# Mutating a minibinder against 2-keto-4-pentenoate hydratase

Our target was 2-keto-4-pentenoate hydratase from Pseudonocardiaceae.

Target sequence: MTHVAEKTTPRGYRLSAPGGPVVAVHSDALVTSPVPLAAVSAARLRPSVAVLLGRELAAGAPPGAVERAIGAAFVAVEVSDPDGGPARFVLGERAVELPLGGPLTLWQTGTDAEVTQPESFGDLVTRVGAAAGEAGGLPPGAIVLVGPIRPGAGLPARPGTVQLWGPGFATVIVAITSGEEAGA

Starting binder: MKKLTFTELNFYVGDKVMPTSEEAKKMSKAELEERKKYAEKFVEKHGKHLPEEFREILLKIVRDNFSDYMAQ

This is the structural model for those sequences.
Amino acid sequence: MTHVAEKTTPRGYRLSAPGGPVVAVHSDALVTSPVPLAAVSAARLRPSVAVLLGRELAAGAPPGAVERAIGAAFVAVEVSDPDGGPARFVLGERAVELPLGGPLTLWQTGTDAEVTQPESFGDLVTRVGAAAGEAGGLPPGAIVLVGPIRPGAGLPARPGTVQLWGPGFATVIVAITSGEEAGA
Amino acid sequence: MKKLTFTELNFYVGDKVMPTSEEAKKMSKAELEERKKYAEKFVEKHGKHLPEEFREILLKIVRDNFSDYMAQ
């Protein structure tokens, strides 16, 4: 029962929209490139910011305590189905400084297809605090995935390469592949 | 054991290696110091394939939280 125990003690949390629900995210949702798509996929790609807590964050913590609890941050690409299937996230390979200096842009390489989403440090701090409240506190090492301020349809997920770029961080490159891996 | 990604190692350390705050309250300072050394060695051993920046993030988490535990 070793891998079932990890699902009863979540360390990741997803915040898709301001005021929306906090959803537990387990380690198998944090994936690496390449990301395979099911043969029939309605998945969308959206920018996200991953906050790793360096300290325990109590339920009801004031904004200053939330800021001090941030141990590291990463930009991320969210891969999710609008019909409510489980989300997957690819984190950037380098920590980033918060606040970011501008919006995040996700671009399908070699095409005109892109989405740009604003970021707000105040919104991020507020939503991380709300996640701690809903979870009854967050342990050190927890990862909180904060979606865009104005969630939209996102970029349709298609086989190929996407790039997440913006000020303050190194471009994140994610390969999207068709179909699931053989032998699954 | 396979080489863990940063997030896999982070979750494992937090879940299986670090004590909870409640567990730490029941430990002596000597027990906490021994557990801290174990946790640091665990991160060094299982994180040596990771970029230095990531390993240092995990080590800082371990050290800061044990410092807090020892102060209570």

All structures and binding effects here were computed rather than measured, and they may be mistaken.

## Step 1: D64K

We began in the binder's fourth helix, where Asp64 lay against the target's Arg55 in a salt bridge. With lysine there, predicted affinity decreased sharply. The variant could not be placed reliably on the target, plausibly because one positive charge now faced another. We kept the starting sequence as the working design.

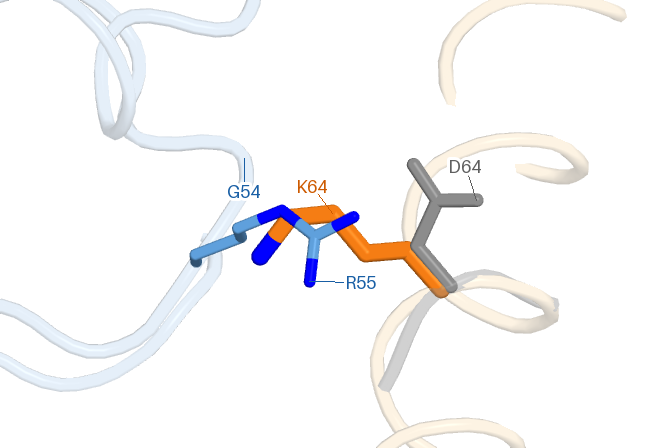
D64K laid onto the earlier pose near the target's Gly54 and Arg55, with the old side chain gray, the new one orange and target residues blue. Only one of the repeated predictions is pictured each time, with dashes for its possible hydrogen bonds; the text follows the consensus of the predictions, so the two can differ.

## Step 2: F11K

Over in the binder's first helix, Phe11 rested on the target's Arg11, Ser27, Leu30 and Ile143. Substituting lysine brought a large decrease in predicted affinity and left no dependable pose. A charged chain was probably ill suited to a partly greasy patch with an arginine beside it. Phe11 stayed.

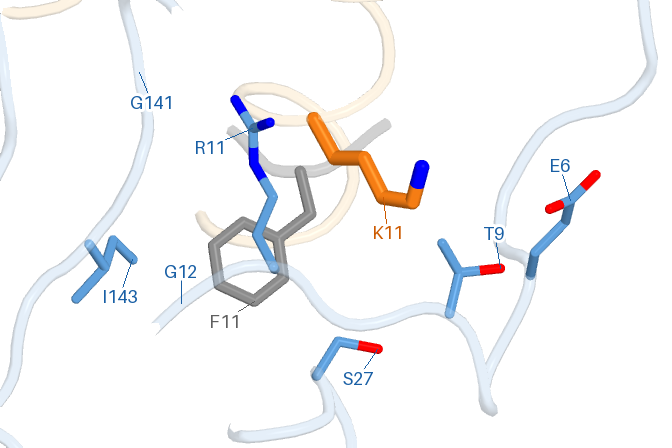
F11K with target residues including Arg11, Ser27 and Ile143.

## Step 3: N65T

Asn65, in the binder's fourth helix, hydrogen-bonded to the backbone of the target's Gly54 and leaned on Pro140. Threonine increased predicted affinity. Notice that the hydrogen bond disappeared and only the Pro140 contact remained. Perhaps a compact side chain with a methyl group suited the proline ring better. This became the working design.

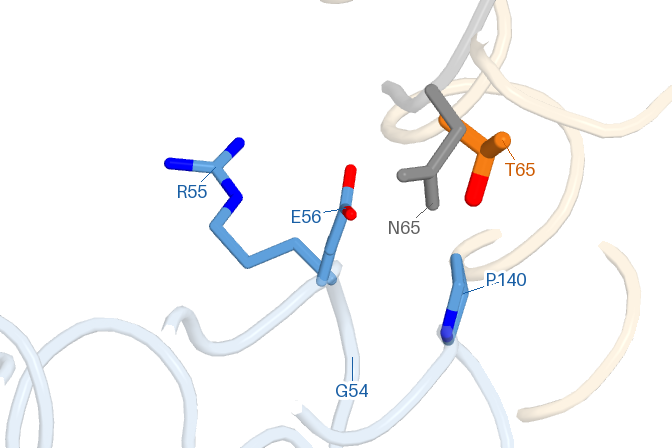
N65T beside the target's Gly54, Arg55, Glu56 and Pro140.

## Step 4: G14M

The binder's Gly14, in the first helix, used its backbone to hydrogen-bond with the target's Arg11. When it became methionine, predicted affinity decreased. The new side chain reached the target's Gly141, but that hydrogen bond was gone, as was the binder's Asp64 bridge to Arg55. Added bulk may have disturbed the fit, and we kept glycine.

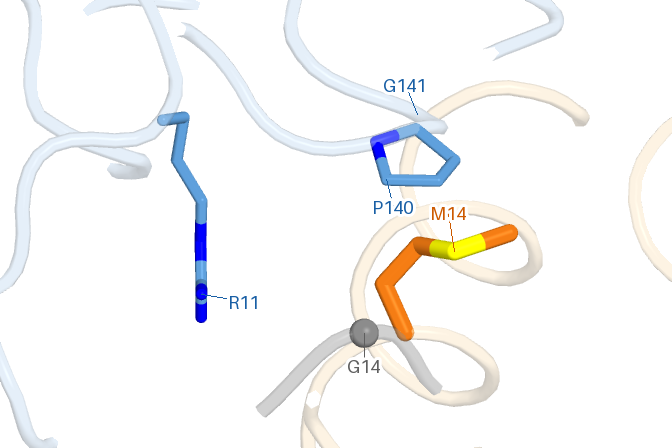
G14M near the target's Arg11, Pro140 and Gly141.

## Step 5: T7V and F11L

Here two first-helix residues changed together. Both had touched the target's Leu30, with Phe11 also covering Arg11, Ser27 and Ile143. Predicted affinity decreased steeply, and no convincing pose emerged. Leucine may have covered too little of the ring's patch, but we could not separate its effect from valine's. Both mutations were dropped.

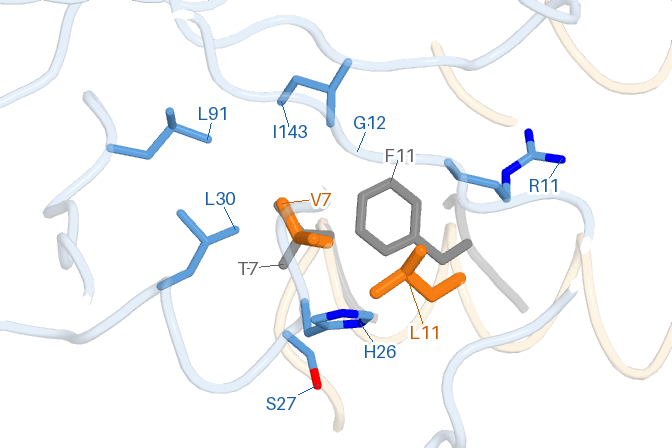
T7V and F11L with target residues including Arg11, Ser27, Leu30 and Ile143.

## Step 6: S21G

Ser21, in the binder's second helix, only grazed the target's Glu56. The mutation to glycine decreased predicted affinity greatly. Gly21 made no lasting contact, and the binder's Asp64 lost its bridge to the target's Arg55. These contacts hardly explained so large an effect, although glycine might have loosened the helix. Serine was retained.

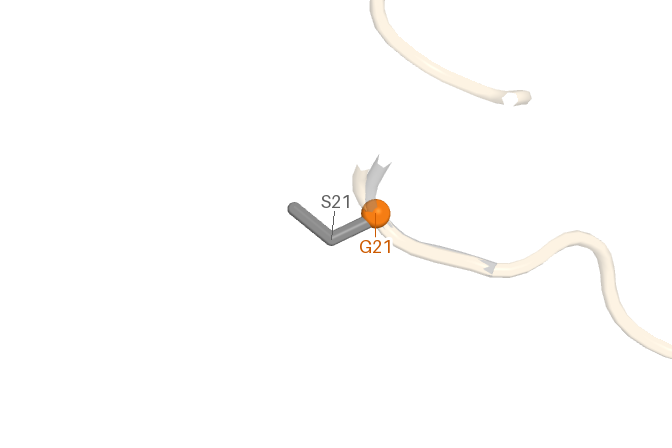
S21G with the old binder laid onto the new pose, and no target residue near enough to draw.

## Step 7: D15L

Back in the first helix, the binder's Asp15 sat against the target's Arg11 and formed a salt bridge with it. For the leucine variant, the decrease in predicted affinity was large. Leu15 touched the target's Thr9 instead, and the binder's Gly14 lost its bond to Arg11 too. That arginine seemed to need its acidic partner, so Asp15 remained.

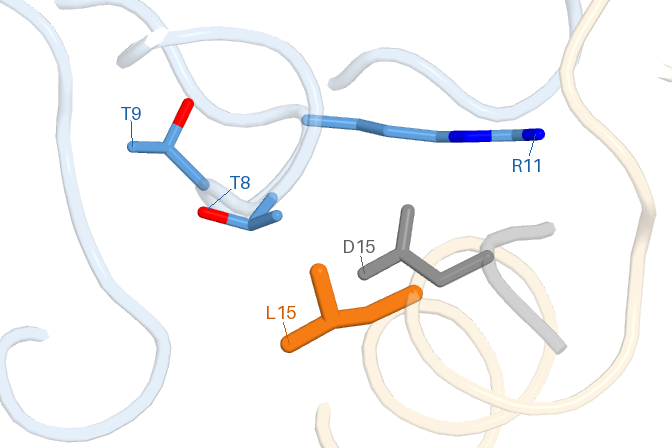
D15L near the target's Thr8, Thr9 and Arg11.

## Step 8: N10L and K16F

These mutations made the binder's first helix more hydrophobic. Asn10 had touched the target's Gly141 and hydrogen-bonded to its backbone, while Lys16 had no regular partner. Together they sharply decreased predicted affinity, leaving the pose uncertain. Leucine's side chain could not supply that bond, though an exposed phenylalanine might also have hurt. We kept neither.

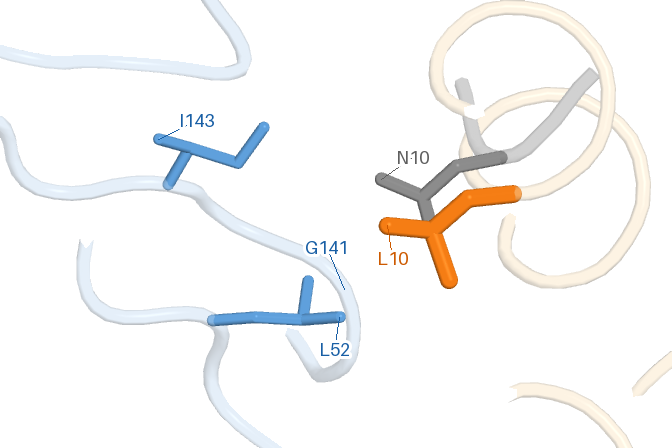
N10L near the target's Leu52, Gly141 and Ile143.

## Step 9: E53A

Now consider Glu53 in the binder's fourth helix. It formed a salt bridge with the target's Arg94, touched Ala95 and hydrogen-bonded to that residue's backbone. Trimming it to alanine caused a large decrease in predicted affinity. Ala53 held no consistent contact, and the binder's Phe11 and Asp64 lost their contact with Leu30 and bridge to Arg55, respectively. Glutamate, which we retained, probably anchored this end of the interface.

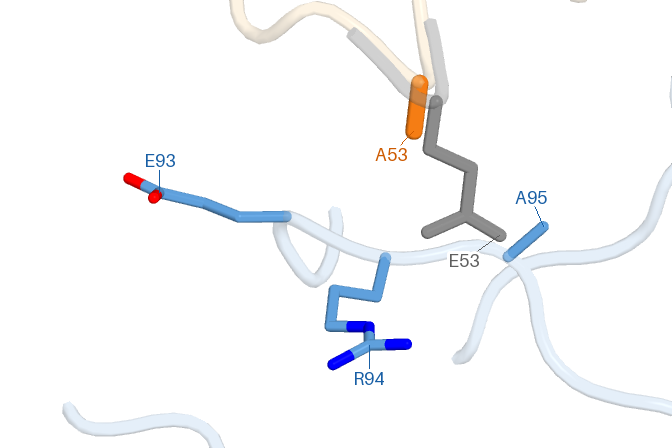
E53A beside the target's Glu93, Arg94 and Ala95.

## Step 10: E53D and T65D

Next, aspartate replaced both the binder's Glu53, partner to the target's Arg94 and Ala95, and its Thr65, which rested on Pro140. Predicted affinity decreased heavily, with no trustworthy pose. The shorter acid may have fallen short of its partners, or a charge may have been unwelcome against proline. The working design stayed as it was.

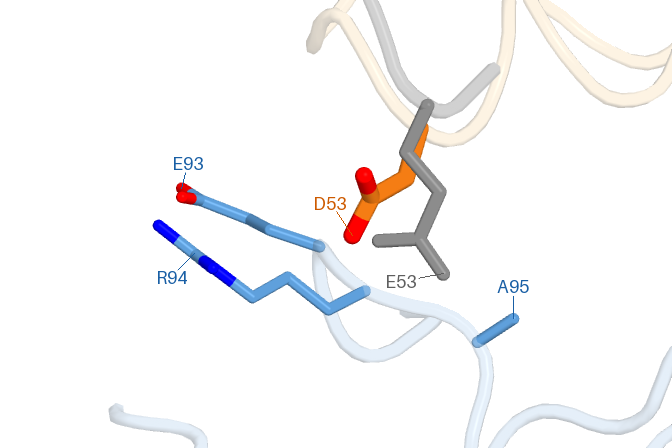
E53D beside the target's Glu93, Arg94 and Ala95.

## Step 11: I61M and D68E

In the binder's fourth helix, Ile61 lay on the target's Leu52 and Gly54, and Asp68 made a salt bridge with Arg55. Lengthening both decreased predicted affinity by a wide margin. Met61 kept Gly54 but traded Leu52 for Pro140, while Glu68 merely brushed Arg55 and Glu56. Elsewhere on the binder, Met18 reached Pro140 and Gly14 lost its bond to Arg11. Either longer chain could have spoiled the fit, and neither was carried forward.

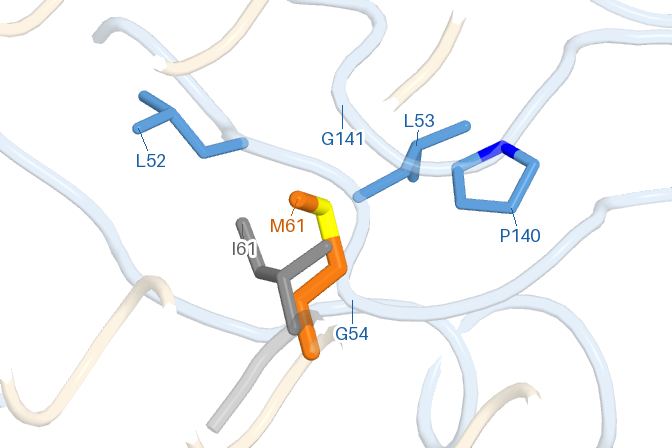
I61M with target residues including Leu52, Gly54 and Pro140.

## Step 12: T7L

This time the binder's Thr7, which touched the target's Leu30, changed alone. With leucine, predicted affinity increased. Leu7 spread across Ser27, Leu30, Phe89 and Ile143, while the binder's Phe6, Glu8 and Phe11 gained contacts with the target's Leu91, Ser27 and His26, respectively. Fuller hydrophobic packing apparently outweighed losing Phe11's contact with Leu30 and Asp64's bridge to Arg55. Leu7 joined the working design.

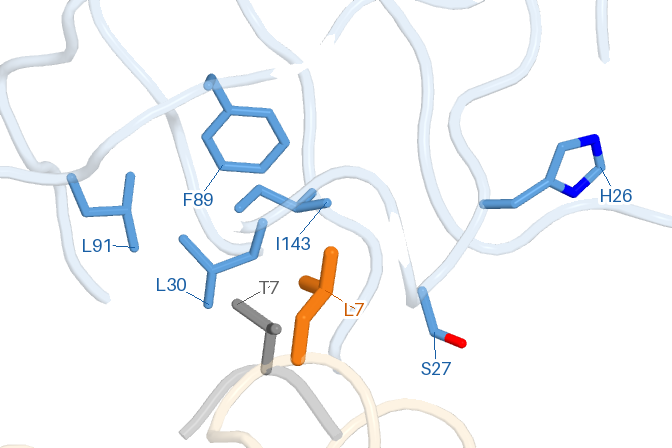
T7L among the target's His26, Ser27, Leu30, Phe89, Leu91 and Ile143.

## Step 13: E53Y

The binder's Glu53 still held the target's Arg94 through packing and charge, and Ala95 through a backbone hydrogen bond. A large decrease in predicted affinity followed the switch to tyrosine. Tyr53 touched both residues and even preserved the hydrogen bond, which pointed to the missing salt bridge as the likely cause. Glutamate stayed.

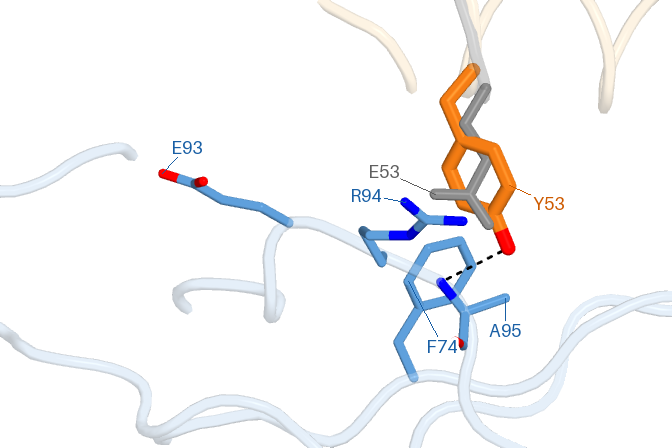
E53Y near the target's Phe74, Glu93, Arg94 and Ala95.

## Step 14: P51L and F54H

Pro51, in a binder loop, had no stable target contact, while Phe54 in the fourth helix lay against the target's Phe74 and Glu93. Changing both increased predicted affinity. Leu51 settled on Glu93 and Arg94, and His54 left Phe74 but stayed on Glu93, hydrogen-bonding to its backbone.

Farther away, the binder's Phe11 and Asp64 regained packing against Leu30 and Arg55, while Phe6 left Leu91 and Leu7 left Ser27 and Phe89. A closer hold on the target's loop probably helped, though we could not credit either mutation alone. Both entered the working design.

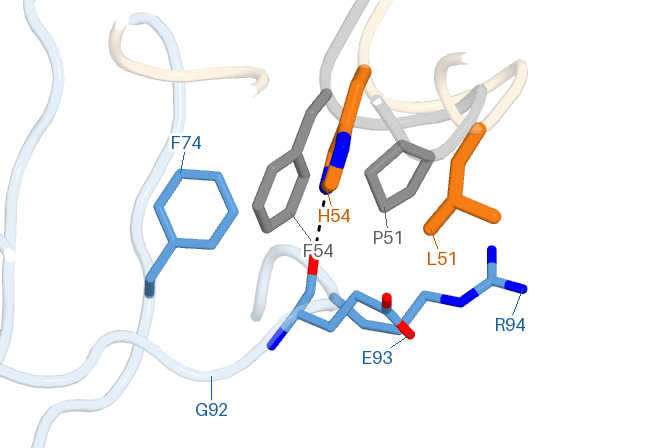
P51L and F54H near the target's Phe74, Gly92, Glu93 and Arg94.

## Step 15: E53Q and D68L

This pair neutralized two binder acids: Glu53, which engaged the target's Arg94 and Ala95, and Asp68, which paired with Arg55. Predicted affinity decreased greatly, and the pose moved. Gln53 kept its contact and hydrogen bond with Ala95, and Leu68 lay against Arg55, but neither could form a salt bridge. The binder's Asn10 gained packing on Gly141, while Asp64 came off Arg55. The lost charges were the likely cause, in unknown proportions, and we discarded both mutations.

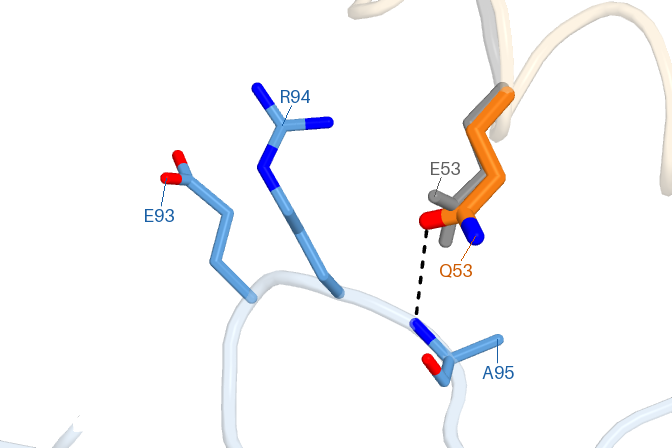
E53Q beside the target's Glu93, Arg94 and Ala95.

## What the predictions favored

The best design came from step 14 and carried T7L, P51L, F54H and N65T. Its interface was modelled with confidence, and its predicted affinity showed a large increase over the start.

Final binder: MKKLTFLELNFYVGDKVMPTSEEAKKMSKAELEERKKYAEKFVEKHGKHLLEEHREILLKIVRDTFSDYMAQ

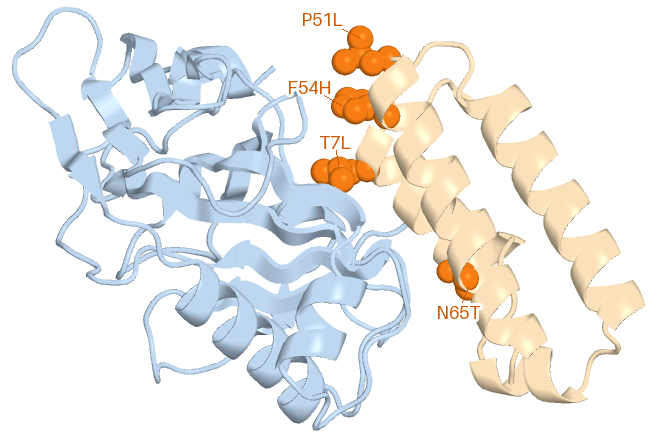
The final complex, with the target pale blue, the binder pale orange and side chains that differ from the start as orange spheres.

So what did this target want? The predictions favored acids facing its arginines: the binder's Asp15 at Arg11, Glu53 at Arg94, and Asp64 and Asp68 at Arg55. Every variant that replaced Glu53 fared far worse.

They also favored hydrophobic cover, with the binder's Leu7 and Phe11 around the target's Leu30 and compact Thr65 on Pro140. Phe6, Ile57 and Ile61 covered the target's Leu52, Ala72 and Phe74, although Phe6 and Ile57 were never varied. The binder's Leu51 and His54 suited the Glu93 loop as a pair, and its Asn10 offered a polar partner to the backbone of Gly141.

On the binder, the predictions argued against lysine at 11 or 64, methionine at 14, glycine at 21, and giving up an arginine's acidic partner, even for a side chain that still touched the target.